# Substitutions in a minibinder against bacterial nucleoside 2-deoxyribosyltransferase

Target sequence: MSRARYVEAPEEYTGPGPAIFLAGGIQECPDWQAEASAALADLDAVVLNPRRAAFPAHDPQAEEQQVAWESCHLHRATVVLFWFAASPSHQPIALYELGMMAAGAKPLAVGAEPGYARRNNVICQLQHARPALTVRTSLAETIADVRKVLA

Starting binder sequence: MRRRRRREDLSDEDEDEVIDLAFKFAFYFASNRDDDGTEEFFRPARSRLRYFLPDDEFRQFEKREKFFLKR

All structures and binding outcomes described here were predicted computationally, not measured.

## Step 1: Phe23→Glu/Glu57→Gln

The starting design was the first parent, the best design so far. Its Phe23, on helix 1, lay against target Leu95, Leu98, Gly99, Gln125 and Leu126, while Glu57, on helix 3, touched Pro92. The substitutions were predicted to diminish binding sharply. No reliable pose emerged, plausibly because burying a carboxylate among leucines is costly.

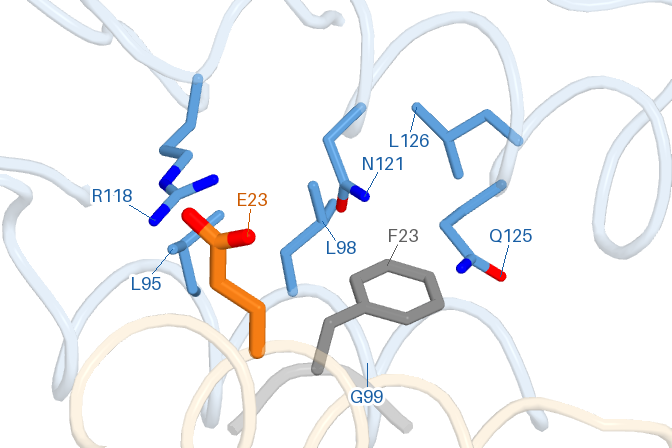
Phe23→Glu near target Leu95, Leu98 and Leu126, with the old side chain gray, the new one orange and target residues blue. These views use one predicted model apiece and draw its polar contacts as dashes; the discussion ignores those that don't recur across predictions.

## Step 2: Ala26→Phe/Phe27→Ile/Phe61→Asp

Binder Ala26 sat against target Tyr96, Gly99 and Met100; Phe27 covered Gly99, Ala102, Ala103 and Ala129; and Phe61 met Pro92, Ile93 and Tyr96. The variant was a far poorer predicted binder and could not be placed with confidence. Crowding at position 26 or charge at 61 may have disrupted the nonpolar fit.

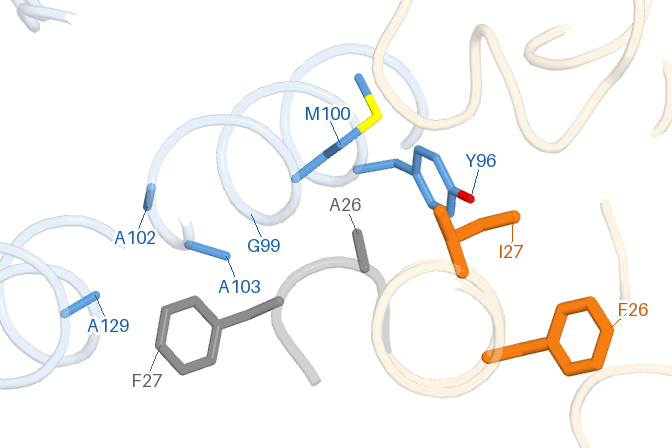
Ala26→Phe/Phe27→Ile laid onto the parent's pose, near target Tyr96, Gly99 and Ala103.

## Step 3: Gln60→Met/Phe61→Thr/Arg64→Phe

Beside Phe61, binder Gln60 touched target Glu63 and Ile93. Arg64 ran along Val67, Ile93 and Tyr96 and formed salt bridges with Glu70 and Glu97. Predicted binding fell steeply, leaving no dependable pose. Phenylalanine cannot pair with those glutamates, and threonine offers less nonpolar surface at 61.

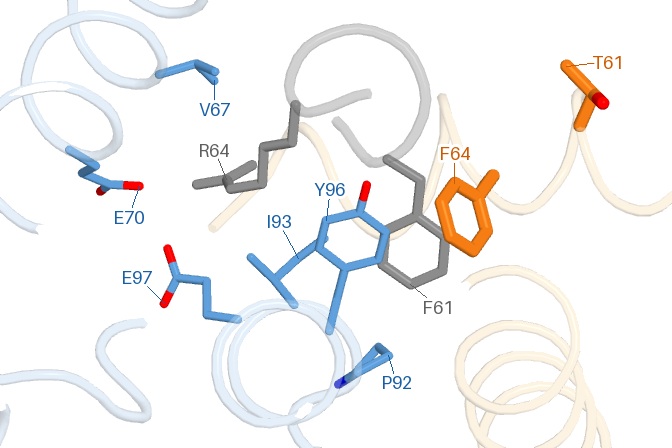
Phe61→Thr/Arg64→Phe laid onto the parent's pose, near target Glu70, Tyr96 and Glu97.

## Step 4: Phe27→Leu/Arg64→Met

Aliphatic side chains replaced the binder ring covering target Gly99 and nearby alanines, and the arginine bridging Glu70 and Glu97. This was predicted to diminish binding greatly, and the placement was uncertain. Methionine resembles arginine's stem but lacks its charge, while leucine may cover a flat patch less well than a ring.

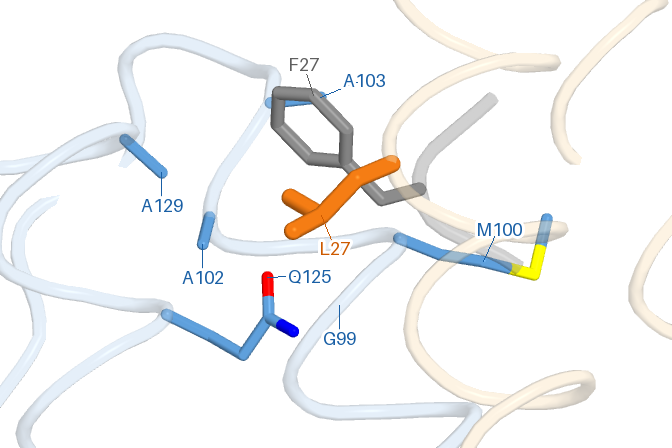
Phe27→Leu near target Gly99, Ala102, Ala103 and Ala129.

## Step 5: Phe27→Tyr/Gln60→Asn/Arg64→Tyr

Binder Phe27 gained a hydroxyl at the target's alanine patch, Gln60 was shortened beside Glu63 and Ile93, and a ring replaced the salt-bridging Arg64. The result was a much poorer predicted binder, with no settled pose. Lost charge pairing was again a possible cause.

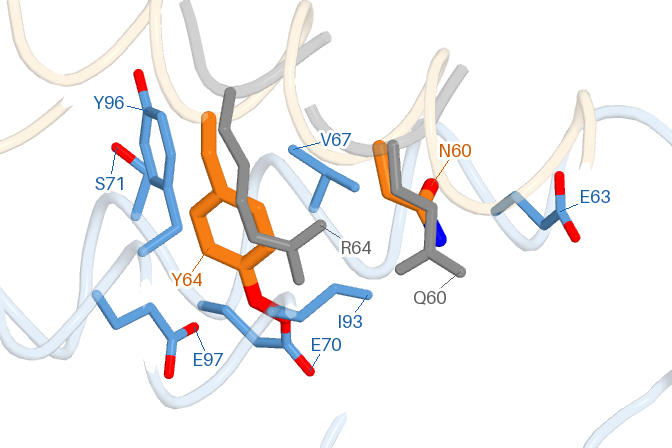
Gln60→Asn/Arg64→Tyr near target Glu63, Glu70 and Glu97.

## Step 6: Phe25→His/Ala30→Lys/Arg59→Gly

Binder Phe25 grazed target Tyr96, Ala30 rested on Met100, and Arg59 paired with Glu63. Binding was predicted to diminish severely, and no credible complex formed. Lysine may suit Met100 poorly, while glycine removes a salt bridge and tends to destabilize helices.

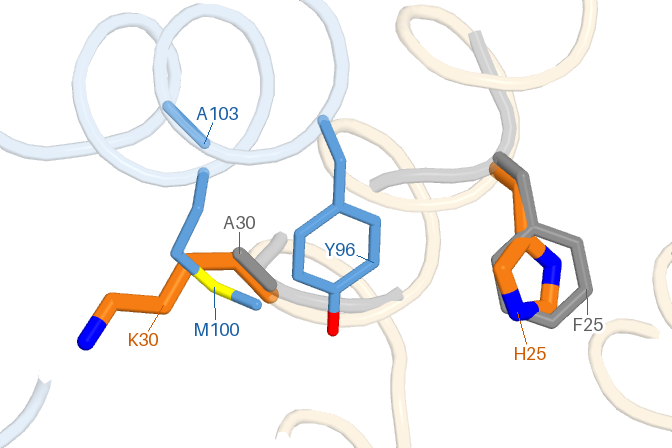
Phe25→His/Ala30→Lys near target Tyr96, Met100 and Ala103.

## Step 7: Ala22→Val/Lys63→Arg

Binder Ala22 only just reached target Pro92, Leu95 and Tyr96. Lys63 formed salt bridges with target Glu63 and Glu64 and lay along Val67. The pair was predicted to boost binding, and the variant became the parent.

Val22 now nestled against Leu95 and Tyr96, and Arg63 kept the lysine's partners, although binder Ile19 lost Pro92 and Arg64 lost Ile93. Valine probably filled spare nonpolar space, but its contribution was not separated from the arginine's.

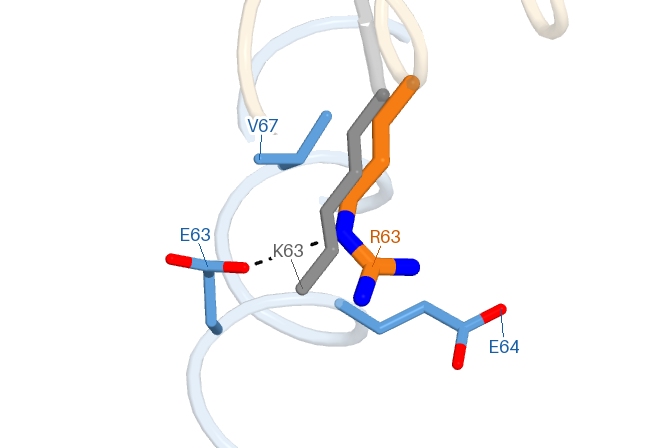
Lys63→Arg near target Glu63, Glu64 and Val67.

## Step 8: Phe23→Met/Glu57→His/Arg64→Met

In the new parent, Phe23 contacted target Leu98, Gly99, Ala102, Gln125 and Leu126, Glu57 touched Pro92, and Arg64 still bridged Glu70 and Glu97. The variant was a far poorer predicted binder, lacking a trustworthy pose. As in step 4, losing the arginine's charge may have contributed.

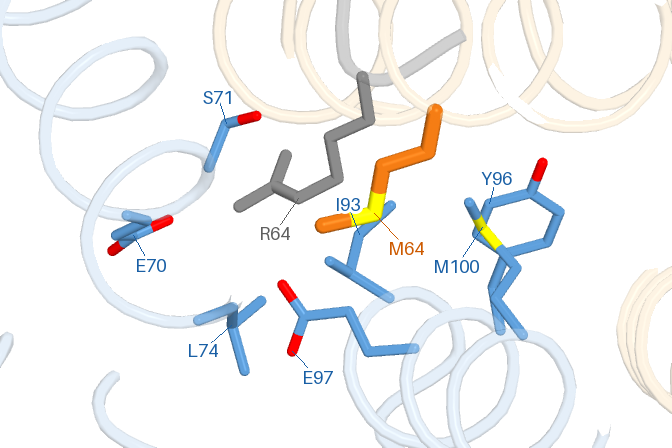
Arg64→Met near target Glu70, Tyr96 and Glu97.

## Step 9: Arg2→Pro/Arg64→Met

Binder Arg2, in a loop, had no persistent target contact, whereas Arg64 touched Val67 and Tyr96 besides its glutamate partners. Predicted binding dropped sharply.

Met64 lay against target Val67, Ile93 and Glu97 without salt bridges. Binder Phe68 gained Ser71, His75 and Tyr96, while Phe61 lost Pro92 and Ile93. Since Pro2 also stayed clear of the target, the missing charge at 64 was the likelier cause.

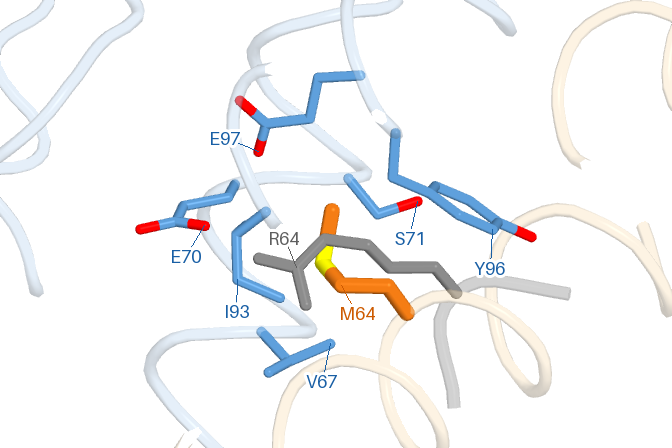
Arg64→Met near target Val67, Glu70, Ile93 and Glu97.

## Step 10: Gln60→Arg/Arg64→Met/Phe68→Val

Arginine was introduced at binder position 60, beside target Glu63 and Ile93, and removed from its salt bridges at 64. Phe68, which touched Met100, was shortened. Together these were predicted to diminish binding greatly, with no reliable placement. A positive charge one turn away apparently could not offset the other changes.

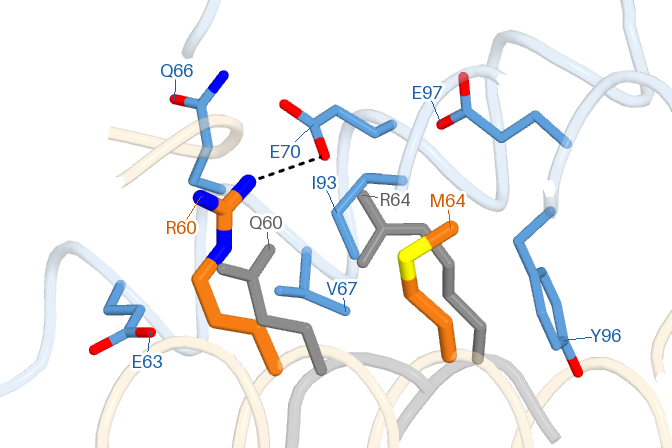
Gln60→Arg/Arg64→Met near target Glu63, Glu70 and Glu97.

## Step 11: Arg2→Pro/Arg64→Met/Phe67→Ile

The substitutions of step 9 were combined with replacement of binder Phe67, which rested on target Ala68 and Ser71. This was a much poorer predicted binder than the parent, and its pose was unresolved. Isoleucine offered nothing to replace the charge pairing at 64.

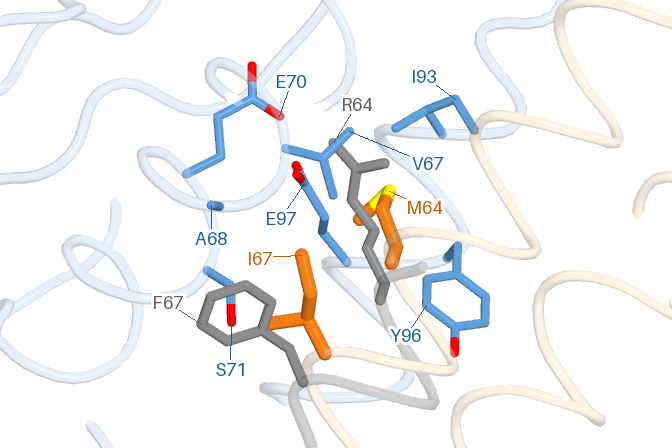
Arg64→Met/Phe67→Ile near target Ala68, Glu70, Ser71 and Glu97.

## Step 12: Glu15→Asn/Arg64→Asn

Asparagine replaced both binder Glu15, which had leaned on target His90 in the starting design, and the salt-bridging Arg64. Binding was predicted to diminish steeply, without a convincing pose. Although polar, asparagine is neutral and probably too short to span Glu70 and Glu97.

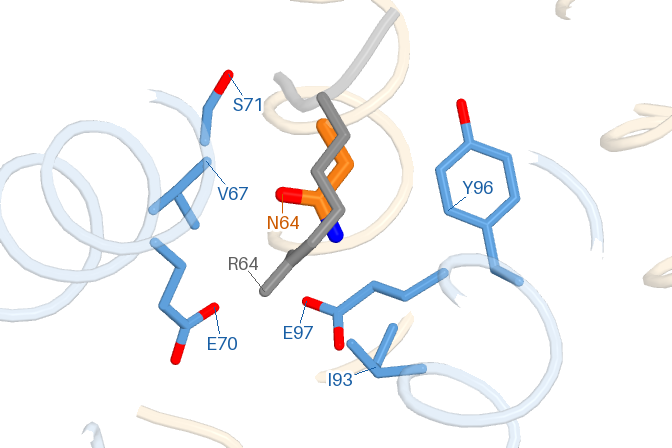
Arg64→Asn near target Glu70 and Glu97.

## Step 13: Lys24→Glu/Glu65→Thr

Binder Lys24 brushed target Gln125, and Glu65 brushed Tyr96. The variant was a poorer predicted binder.

Glu24 remained marginal, while Thr65 hydrogen-bonded to Tyr96. Binder Val22 gained Pro92 and Arg64 regained Ile93, but Asp20 lost its backbone hydrogen bond with Gln125, and Phe61 lost Pro92 and Ile93. These mixed changes offered no clear explanation.

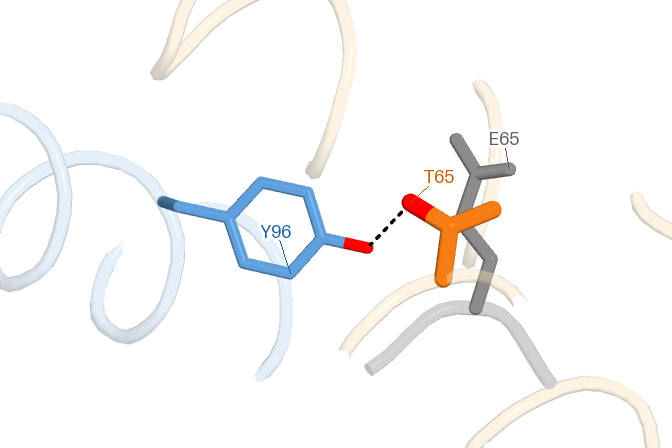
Glu65→Thr beside target Tyr96.

## Step 14: Ala26→Asn/Phe61→Asp

Binder Ala26 fitted against target Tyr96 and Gly99, and Phe61 against Pro92, Ile93 and Tyr96. Predicted binding diminished drastically, and no firm pose was found. Both polar replacements would probably shed water at a largely nonpolar surface with little compensation.

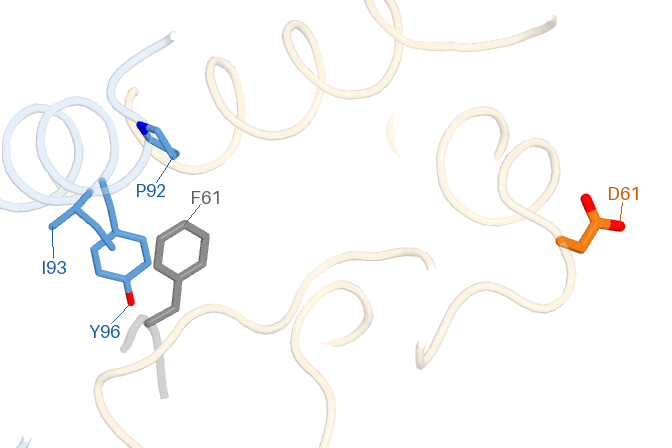
Phe61→Asp laid onto the parent's pose, near target Pro92, Ile93 and Tyr96.

## Step 15: Asp16→Tyr/Ile19→Leu/Asp20→Met

Binder Asp16 and Asp20 both formed salt bridges with target Arg118. Asp20 also hydrogen-bonded with Asn121 and Gln125, and Ile19 touched His90. The outcome was a far poorer predicted binder of uncertain placement. Removing both carboxylates likely dismantled the polar network around Arg118.

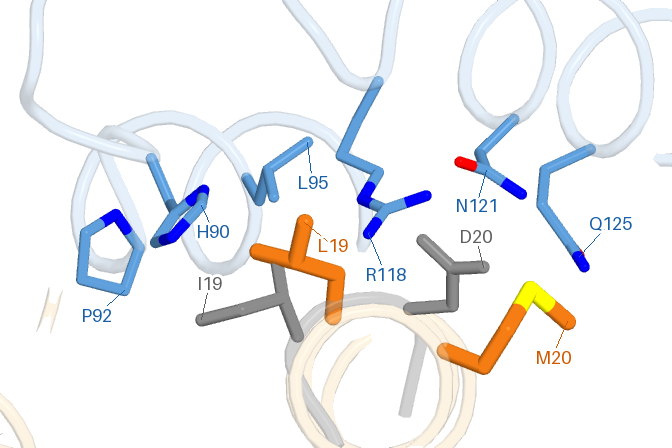
Ile19→Leu/Asp20→Met near target His90, Arg118, Asn121 and Gln125.

## Step 16: Phe27→Leu/Asp36→Pro/Phe67→Ile

Binder Phe27 covered the target's glycine and alanine patch, Phe67 met Ala68 and Ser71, and the loop residue Asp36 had no lasting partner. The substitutions were predicted to diminish binding greatly.

Leu27 kept the ring's partners, Ile67 touched target Val67 and Ser71, and Pro36 stayed unengaged. The contacts hardly explained so large a loss, although smaller side chains or a stiffened loop might have contributed.

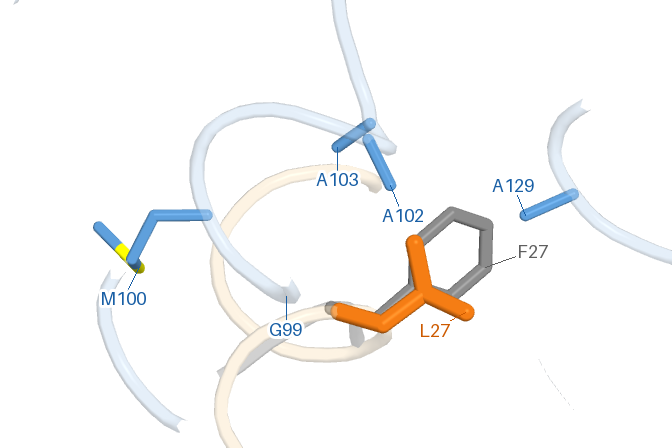
Phe27→Leu near target Gly99, Ala102, Ala103 and Ala129.

## Step 17: Phe23→Met/Ser31→Arg/Phe61→Ile

Binder Phe23 occupied the site around target Leu98 and Leu126, Ser31 skimmed Ala103, and Phe61 contacted Pro92, Ile93 and Tyr96. The variant was a better predicted binder and became the parent.

Met23 lay against target Leu95, Leu98, Gln125 and Leu126, Arg31 rested on Ala103 and hydrogen-bonded to its backbone, and Ile61 retained only Tyr96. Binder Val22 gained Pro92, Arg64 regained Ile93, and Lys24 formed a backbone hydrogen bond with Gln125. Flexible methionine may have eased the fit while arginine extended the interface, though no substitution was tested alone. Met23's presence here suggested that step 8 had suffered from its other substitutions.

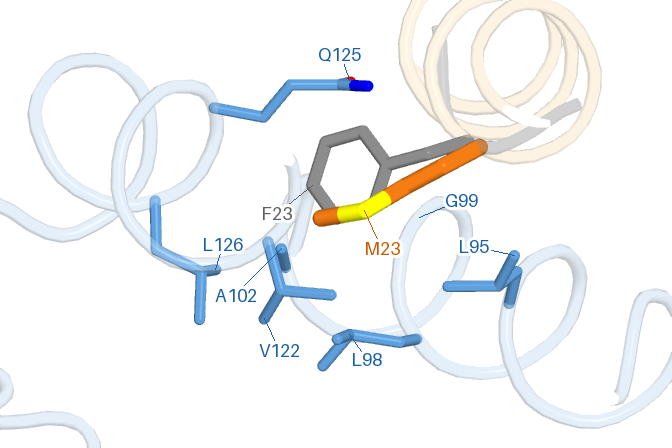
Phe23→Met near target Leu95, Leu98, Gln125 and Leu126.

## Step 18: Phe27→Leu/Gln60→Arg

In this parent, Phe27 still covered target Gly99, Ala102, Ala103 and Ala129, and Gln60 touched Glu63 and Ile93. The pair was predicted to diminish binding.

Both replacements kept these partners, Arg60 added a salt bridge with target Glu63, and binder Phe29 reached Met100. However, Arg31 lost its hydrogen bond to Ala103, and binder Arg63 no longer lay against Glu64. Leucine may have altered how helix 1 sat, or Arg60 may have competed with neighbouring arginines.

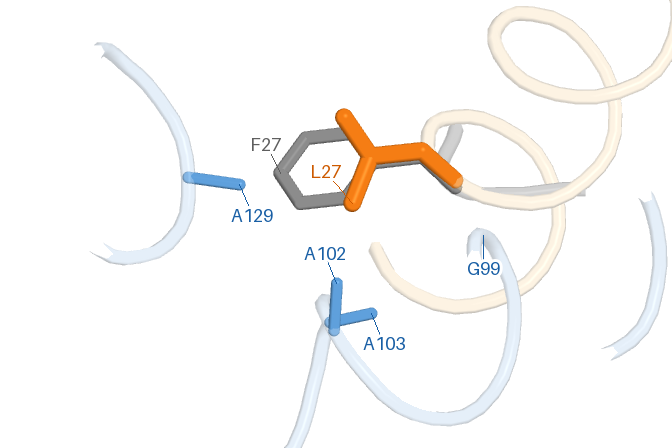
Phe27→Leu near target Gly99, Ala102, Ala103 and Ala129.

## Step 19: Phe27→Leu/Glu57→His/Gln60→Arg

The substitutions of step 18 were combined with replacement of binder Glu57, which touched target Pro92. This gave a far poorer predicted binder than the parent, with no dependable pose. The steeper loss implicated His57 in this background, though the contacts did not reveal why.

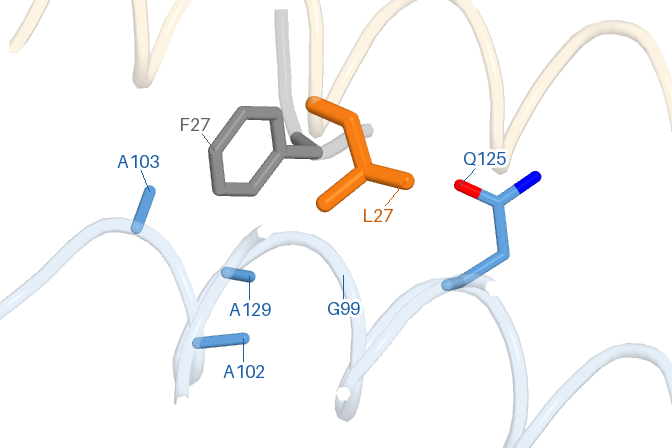
Phe27→Leu near target Gly99, Ala103, Gln125 and Ala129.

## The final design

The best design came from step 17 and carried Ala22→Val/Phe23→Met/Ser31→Arg/Phe61→Ile/Lys63→Arg. It was a far better predicted binder than the starting design, with a confidently modelled interface.

Final binder sequence: MRRRRRREDLSDEDEDEVIDLVMKFAFYFARNRDDDGTEEFFRPARSRLRYFLPDDEFRQIERREKFFLKR

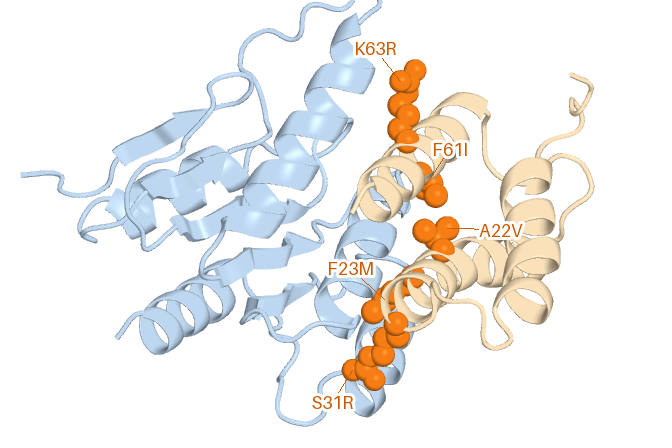
The final complex, with the target pale blue, the binder pale orange and side chains that differ from the start as orange spheres.

## What this target wants from a binder

The predictions favored a nonpolar centre against the target helix running through Leu95 to Ala103. On the binder, this meant valine at 22, methionine or phenylalanine at 23, small alanines at 26 and 30, phenylalanine at 27, and isoleucine or phenylalanine at 61, with Phe67 and Phe68 retained at the end of helix 3.

Around that centre, they favored complementary charges: binder Asp16 and Asp20 facing target Arg118, arginines at 59 and 63 facing Glu63 and Glu64, and above all Arg64 bridging Glu70 and Glu97. Arg31 added a hydrogen bond to the backbone of target Ala103.

Every variant that replaced Arg64 or Phe27 was a poorer predicted binder. The predictions also disfavored polar or charged residues at 23, 26, 30 and 61, bulk at 26, and replacing Glu57 or both aspartates. Because substitutions always came in groups, these preferences remain inferences, best supported at position 64.